Designing a minibinder for ribose-5-phosphate isomerase

The target is ribose-5-phosphate isomerase, with this sequence: MNKVNKIFLGSDHNGFELKEKIKTWLTDWECEFEDMGAYKLNPQDDYPDFIKPVAQAVSENPKESRGIVLGFSGQGEAVVANRYRGVRAAVFYGEPQGVSEVGQKRTDKPKNMIVLSREDDDANVLAIAAGFISDNQAKEALKLWLEAPFRGEERHERRIKKIDL

The starting binder is: SKAEKKEKAENEHILKTLREQMSSISKEENVALALKRFEARKENIKKFTDDPETLKEIEKIFKEFEEILKEKAKEQAKQ

Predicted starting complex, target first:
Amino acid sequence: MNKVNKIFLGSDHNGFELKEKIKTWLTDWECEFEDMGAYKLNPQDDYPDFIKPVAQAVSENPKESRGIVLGFSGQGEAVVANRYRGVRAAVFYGEPQGVSEVGQKRTDKPKNMIVLSREDDDANVLAIAAGFISDNQAKEALKLWLEAPFRGEERHERRIKKIDL
Amino acid sequence: SKAEKKEKAENEHILKTLREQMSSISKEENVALALKRFEARKENIKKFTDDPETLKEIEKIFKEFEEILKEKAKEQAKQ
Repeated sequence: MNKVNKIFLGSDHNGFELKEKIKTWLTDWECEFEDMGAYKLNPQDDYPDFIKPVAQAVSENPKESRGIVLGFSGQGEAVVANRYRGVRAAVFYGEPQGVSEVGQKRTDKPKNMIVLSREDDDANVLAIAAGFISDNQAKEALKLWLEAPFRGEERHERRIKKIDL
Repeated sequence: SKAEKKEKAENEHILKTLREQMSSISKEENVALALKRFEARKENIKKFTDDPETLKEIEKIFKEFEEILKEKAKEQAKQ
């Protein structure tokens, strides 16, 4: 991707330290970003206060904006983000192992859930489970996610269009 | 004290994060959107500190970037 999407970051206390590390990785990768908080480690904070500003910003320009939101499991963060029109949040809590017999029929090629979220679903927010993954897992997943394009196939575009109707 | 050193470090981090945030906003090509975001961010970050010196520095940063954005708006209007 030659034109870097603007990236918005948000986390509660559970994702705070990983969010600060992500900022250094994004700087090293020459990515433009805006940190929407939390701005200090406060064990009593509430994740919607930081995820809503990220989701709002992505909703303002869903095609060219990305959000990275972090919490303990990432699940609540994705719930909040997906309430916003044009936002498509996917959760990352580690790359799954194994493939069912049903999945094998469709894929002679390896499946990567983080890449599929981009290629098939045009995901524009990634919700990271800081309580379940290592720094290296997060760094690797983020790099793949930021680099993977949306494939633009008619069936995916058609399905995505129905989300906001 | 240990508590005072922690609070000082937190306030310094808030100021650093604000400068990063404002710098990112100032790079936005859509000046109307940048101004809208600038105003929205001003109210949010002040809630995270009670320290009078940090609040003074926050206001200085806001004034600095308000001027930058107003100048960009003038430049864009000459189009």

No binding measurements enter this account; every structure and every effect is predicted.

The first candidate is E20→Q/L33→P. Binder E20, in helix 1, forms a salt bridge with target K23, while binder L33, in helix 2, grazes target E60. Predicted binding is enhanced, and this becomes the parent sequence. Neither new residue holds a steady contact, but binder E28 gains a salt bridge to target K6, and binder R37 pairs with target E34 instead of E60, displacing binder R41. This rearrangement may explain the gain, though neither mutation can be credited alone.

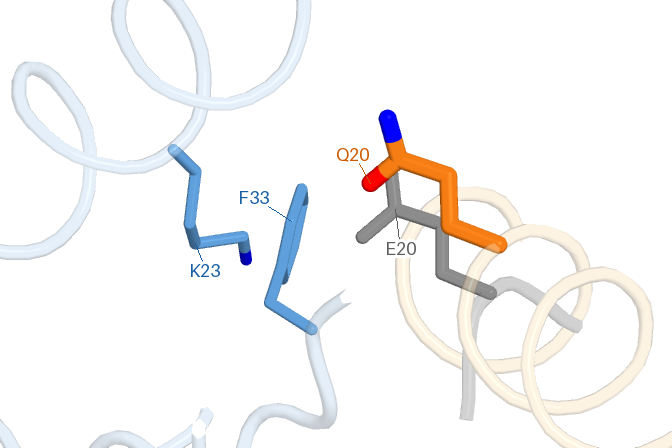
E20→Q near target K23 and F33, with the old side chain gray, the new one orange and target residues blue. Here and below, any dashes link polar atoms that lie close in one sampled model; only those that persist from model to model count as bonds in the text.

Next comes E10→D/K27→Y, in helix 1. E10 brushes target K40, and K27 forms a salt bridge with target E32. My guess, from the prediction, is that the pair greatly weakens binding, so the parent stays. D10 still brushes target K40, but Y27 finds no steady partner, and binder Q21 loses its hydrogen bond to target Y39. Removing the positive charge beside target E32 is a plausible cause.

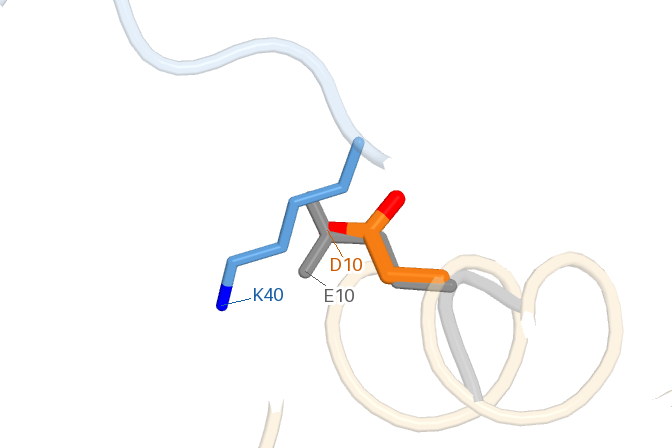
E10→D beside target K40.

In T17→I/Q20→L, the threonine being replaced rests on target D35 and Y39, while the glutamine has no steady contact. The mutations seem to diminish predicted affinity sharply and are dropped. The model cannot place this binder reliably, so no new contacts can be read. Two greasy side chains may suit this charged surface poorly.

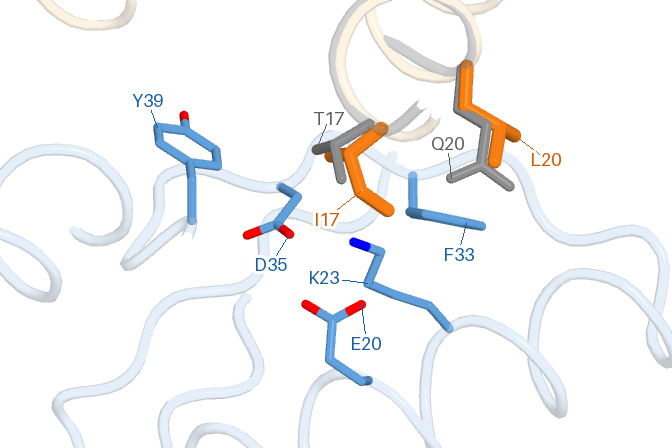
T17→I/Q20→L overlaid on the parent's pose, near target E20, K23, F33, D35 and Y39.

Now take E10→Y/S24→L/K27→H. Besides the contacts of E10 and K27 already described, binder S24 hydrogen-bonds to target K6, E32 and the F33 backbone. Due to these mutations, the modelled interaction is severely undermined, and they are discarded. The binding position becomes uncertain. Leucine lacks serine's hydroxyl and histidine is mostly uncharged, so several polar links are probably lost together.

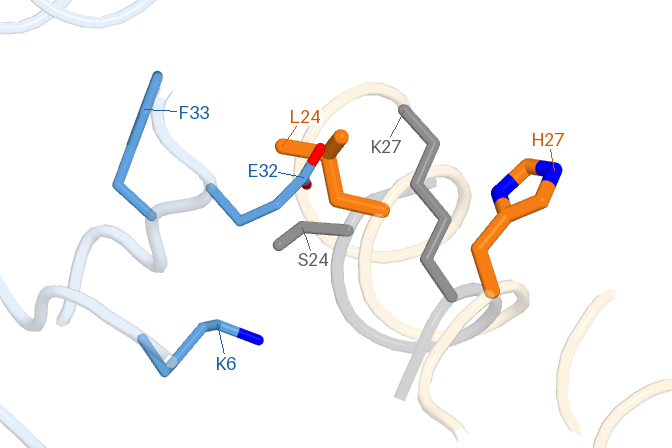
S24→L/K27→H overlaid on the parent's pose, with target K6, E32 and F33.

Here E28→R/R37→Y/R41→H is examined. Binder E28, in a loop, pairs with target K6. In helix 2, R37 lies on target F8 and pairs with E34, while R41 lies against target M36 and Y39, hydrogen-bonding to the latter. Predicted binding is greatly diminished, and the parent stands. No dependable complex emerges, perhaps because both salt bridges lose their charge complementarity.

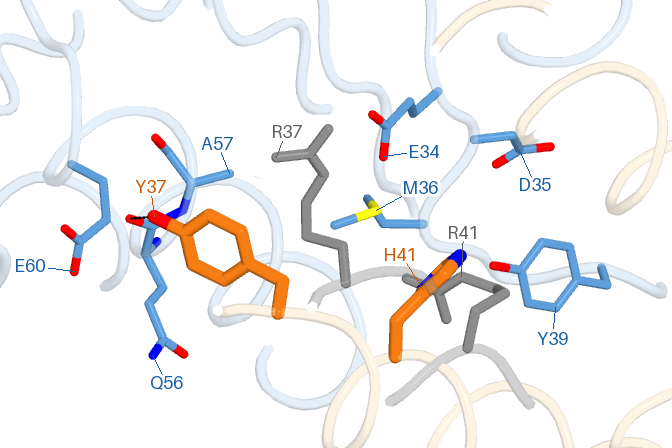
R37→Y/R41→H with target E34, D35, M36, Y39 and E60.

Consider E10→N/I25→R/F48→Y. E10 skims target K40 and I25 leans on target E34. F48, in helix 2, sits against target A38, Y39 and F50, with its backbone hydrogen-bonded to target K40. I expect from the calculation that binding is much weaker, and the mutations are set aside. The placement is too uncertain to show why, although both hydrophobic residues have become more polar.

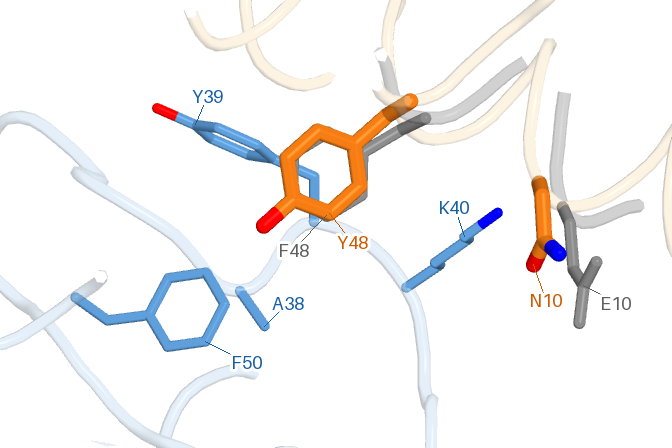
F48→Y/E10→N with target A38, Y39, K40 and F50.

The candidate S24→F/I25→N replaces the hydrogen-bonding serine and the isoleucine next to target E34. It seems to lower computed affinity substantially and is not kept. F24 lies against target E32 and F33, and N25 hydrogen-bonds to target K6. The ring contact apparently fails to repay the serine's hydrogen bonds, though the loss of I25 may also matter.

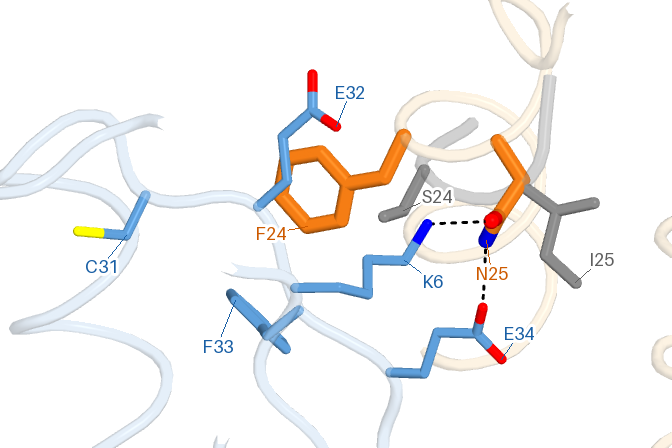
S24→F/I25→N with target K6, E32, F33 and E34.

K27→L/R41→E alters the lysine paired with target E32 and the arginine lying on target M36 and Y39. With these mutations, the predicted interaction is weakened, so the parent is retained. L27 only grazes target E32, while E41 still touches and hydrogen-bonds to target Y39. The likely costs are the missing salt bridge and a new negative charge near target E34 and D35.

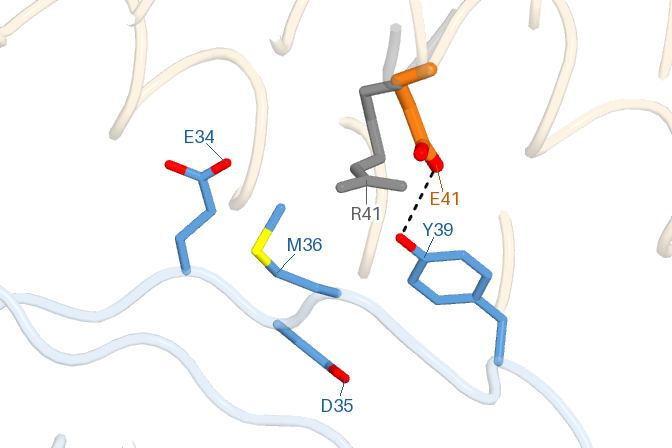
R41→E with target E34, D35, M36 and Y39.

We turn to I14→L/R41→K. I14 makes slight contact with target Y39, the same ring that binder R41 engages. Predicted binding is essentially unaffected, and the parent is unchanged. L14 settles against target Y39, while K41 keeps the hydrogen bond to it, pairs with target E34 and bonds to the D35 backbone. Losses elsewhere, including the salt bridge from binder K36 to target E60, may offset these gains.

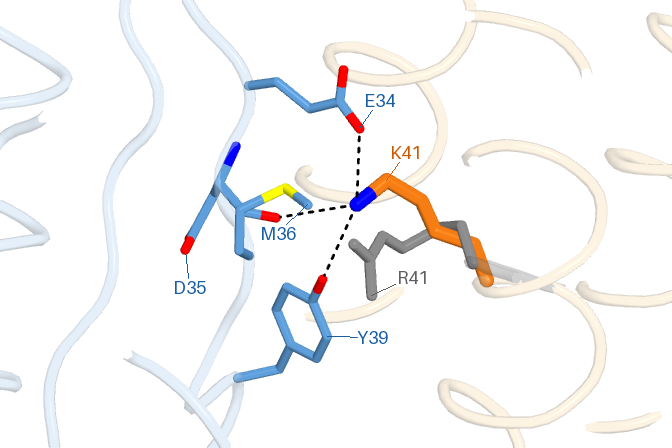
R41→K with target E34, D35, M36 and Y39.

In N44→M/F48→E, both in helix 2, the asparagine grazes target Y39 and the phenylalanine covers target A38, Y39 and F50. My reading of the prediction is that binding weakens greatly, and the pair is dropped. M44 just reaches target D49. E48 keeps the contact with target Y39 and the backbone bond to K40, but loses A38 and F50. A carboxylate is probably a poor substitute for a ring on this hydrophobic patch.

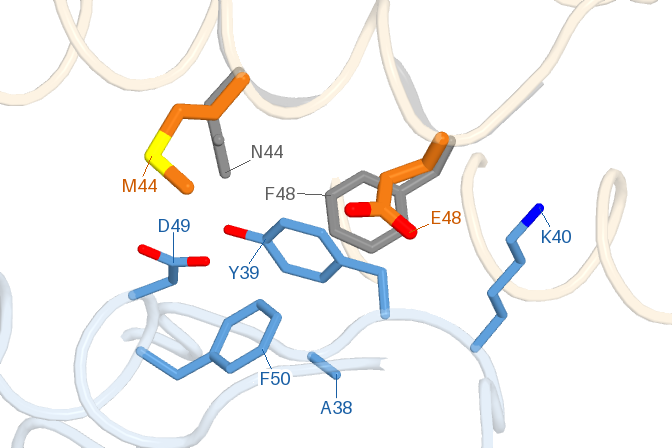
F48→E/N44→M with target A38, Y39, K40, D49 and F50.

Q20→E/S24→V restores the starting glutamate at a position without steady contacts, and replaces the serine bonded to target K6, E32 and F33. Modelled affinity appears to fall steeply, so the parent remains. No reliable binding position is found. Valine is small but has no hydroxyl, suggesting, along with the leucine and phenylalanine candidates, that position 24 needs hydrogen bonding.

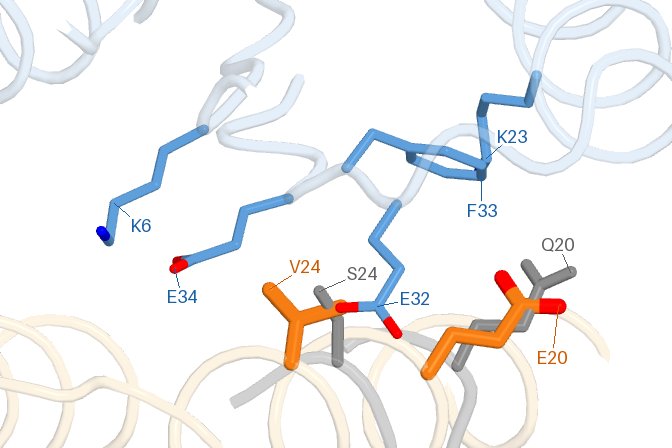
S24→V/Q20→E overlaid on the parent's pose, with target K6, K23, E32, F33 and E34.

The next candidate is Q21→L/E29→K. Binder Q21, in helix 1, lies on target E34 and hydrogen-bonds to target Y39 and the D35 backbone; E29, in the loop, has no steady contact. Due to this pair, the predicted interaction is reinforced, giving a new parent sequence. L21 keeps only the packing on target E34, which binder R37 now also leans on, and K29 has no steady partner. Leucine may stabilize the helix, or lysine may complement the acidic surface from a distance; the contacts cannot decide.

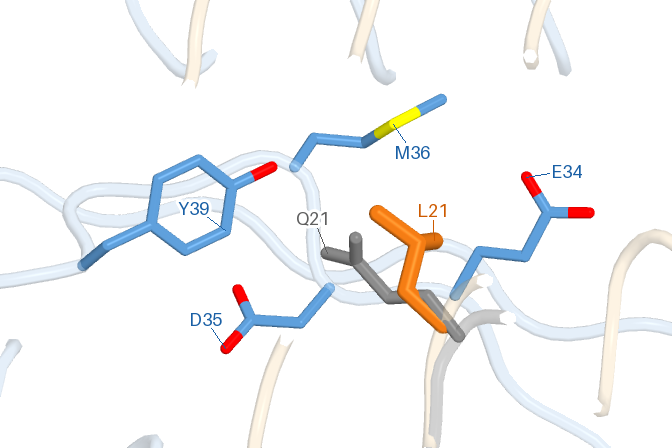
Q21→L with target E34, D35, M36 and Y39.

Here K2→E/A32→E/I58→M is examined, one mutation in each binder helix, none at a residue in steady contact with the target. Computed binding is enhanced, and all three enter the parent sequence. The new residues also stay off the interface, although binder K27 now packs against target E32. The effect is presumably indirect, and the contacts do little to explain it.

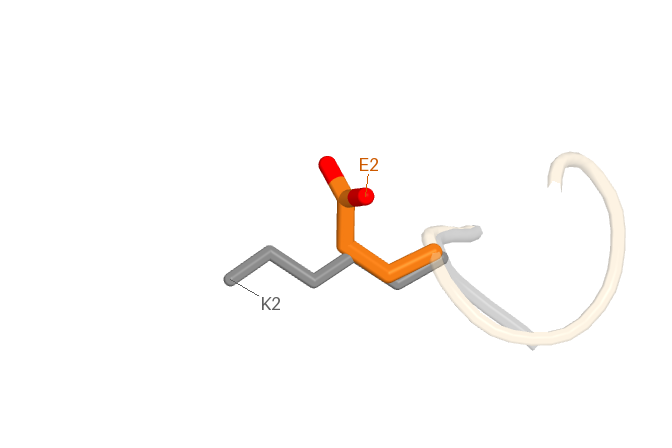
K2→E, with no target residue near enough to draw.

In L18→F/L21→I/L69→I, only L21 has a steady target contact, with E34. My guess, following the model, is that these mutations weaken binding, and they are not adopted. I21 touches target E34, D35 and Y39, while F18 and I69 make no steady contact. However, binder I14 leaves target Y39, binder T17 loses a hydrogen bond to target K23, and binder K27 no longer packs on target E32. Helix 1 may have shifted unfavorably.

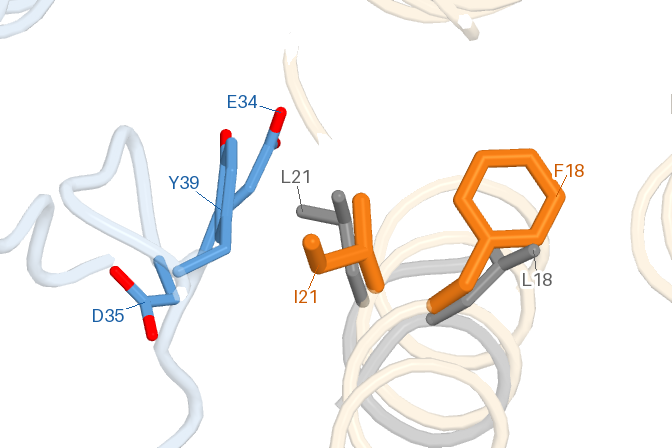
L21→I/L18→F with target E34, D35 and Y39.

L21→I/F48→K changes the leucine on target E34 and the ring on target A38, Y39 and F50. It seems to diminish predicted affinity greatly and is discarded. The model finds no trustworthy placement. Since the preceding candidate carried I21 with a smaller loss, charge at position 48 is the stronger suspect.

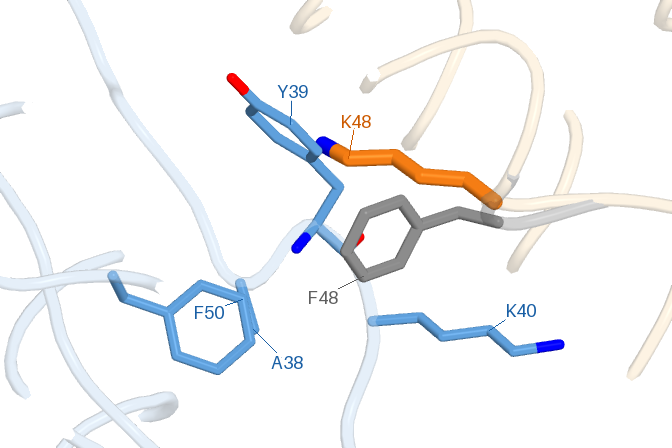
F48→K overlaid on the parent's pose, with target A38, Y39, K40 and F50.

The best design therefore carries K2→E/E20→Q/Q21→L/E29→K/A32→E/L33→P/I58→M. It is predicted to bind far better than the starting binder, with a confidently modelled interface. Its sequence is: SEAEKKEKAENEHILKTLRQLMSSISKEKNVEPALKRFEARKENIKKFTDDPETLKEMEKIFKEFEEILKEKAKEQAKQ

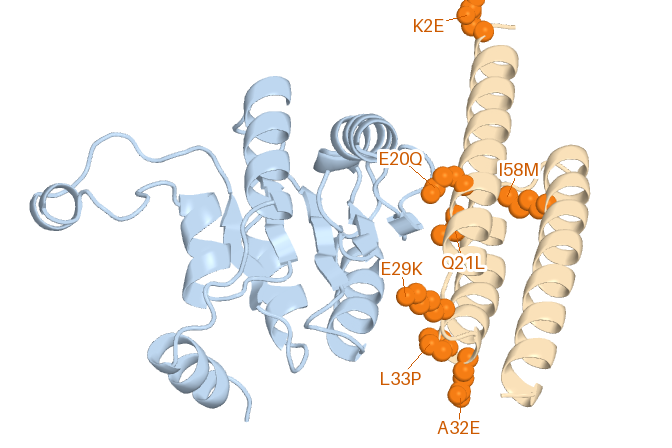
The final complex, with the target pale blue, the binder pale orange and the mutated side chains as orange spheres.

The predictions favor a binder that covers target A38, Y39 and F50 with phenylalanine at position 48, supported by hydrophobic residues at 14 and 45 against Y39. Along the target's stretch from E32 to D35, they favor serine at 24 for hydrogen bonding, lysine at 27 for E32, and leucine at 21 and isoleucine at 25 against E34. The final binder also uses T17 to hydrogen-bond to target K23, Q20 to reach the target F33 backbone, E28 to pair with target K6, and R37 to engage target F8 and E34. Position 41 appears to accept arginine or lysine.

The predictions disfavor hydrophobic residues at 24, charged or more polar residues at 48, loss of the positive charge at 27, and an acid at 41. Because every candidate combines mutations, these preferences are inferences, best supported at positions 24, 27 and 48, where several different replacements point the same way.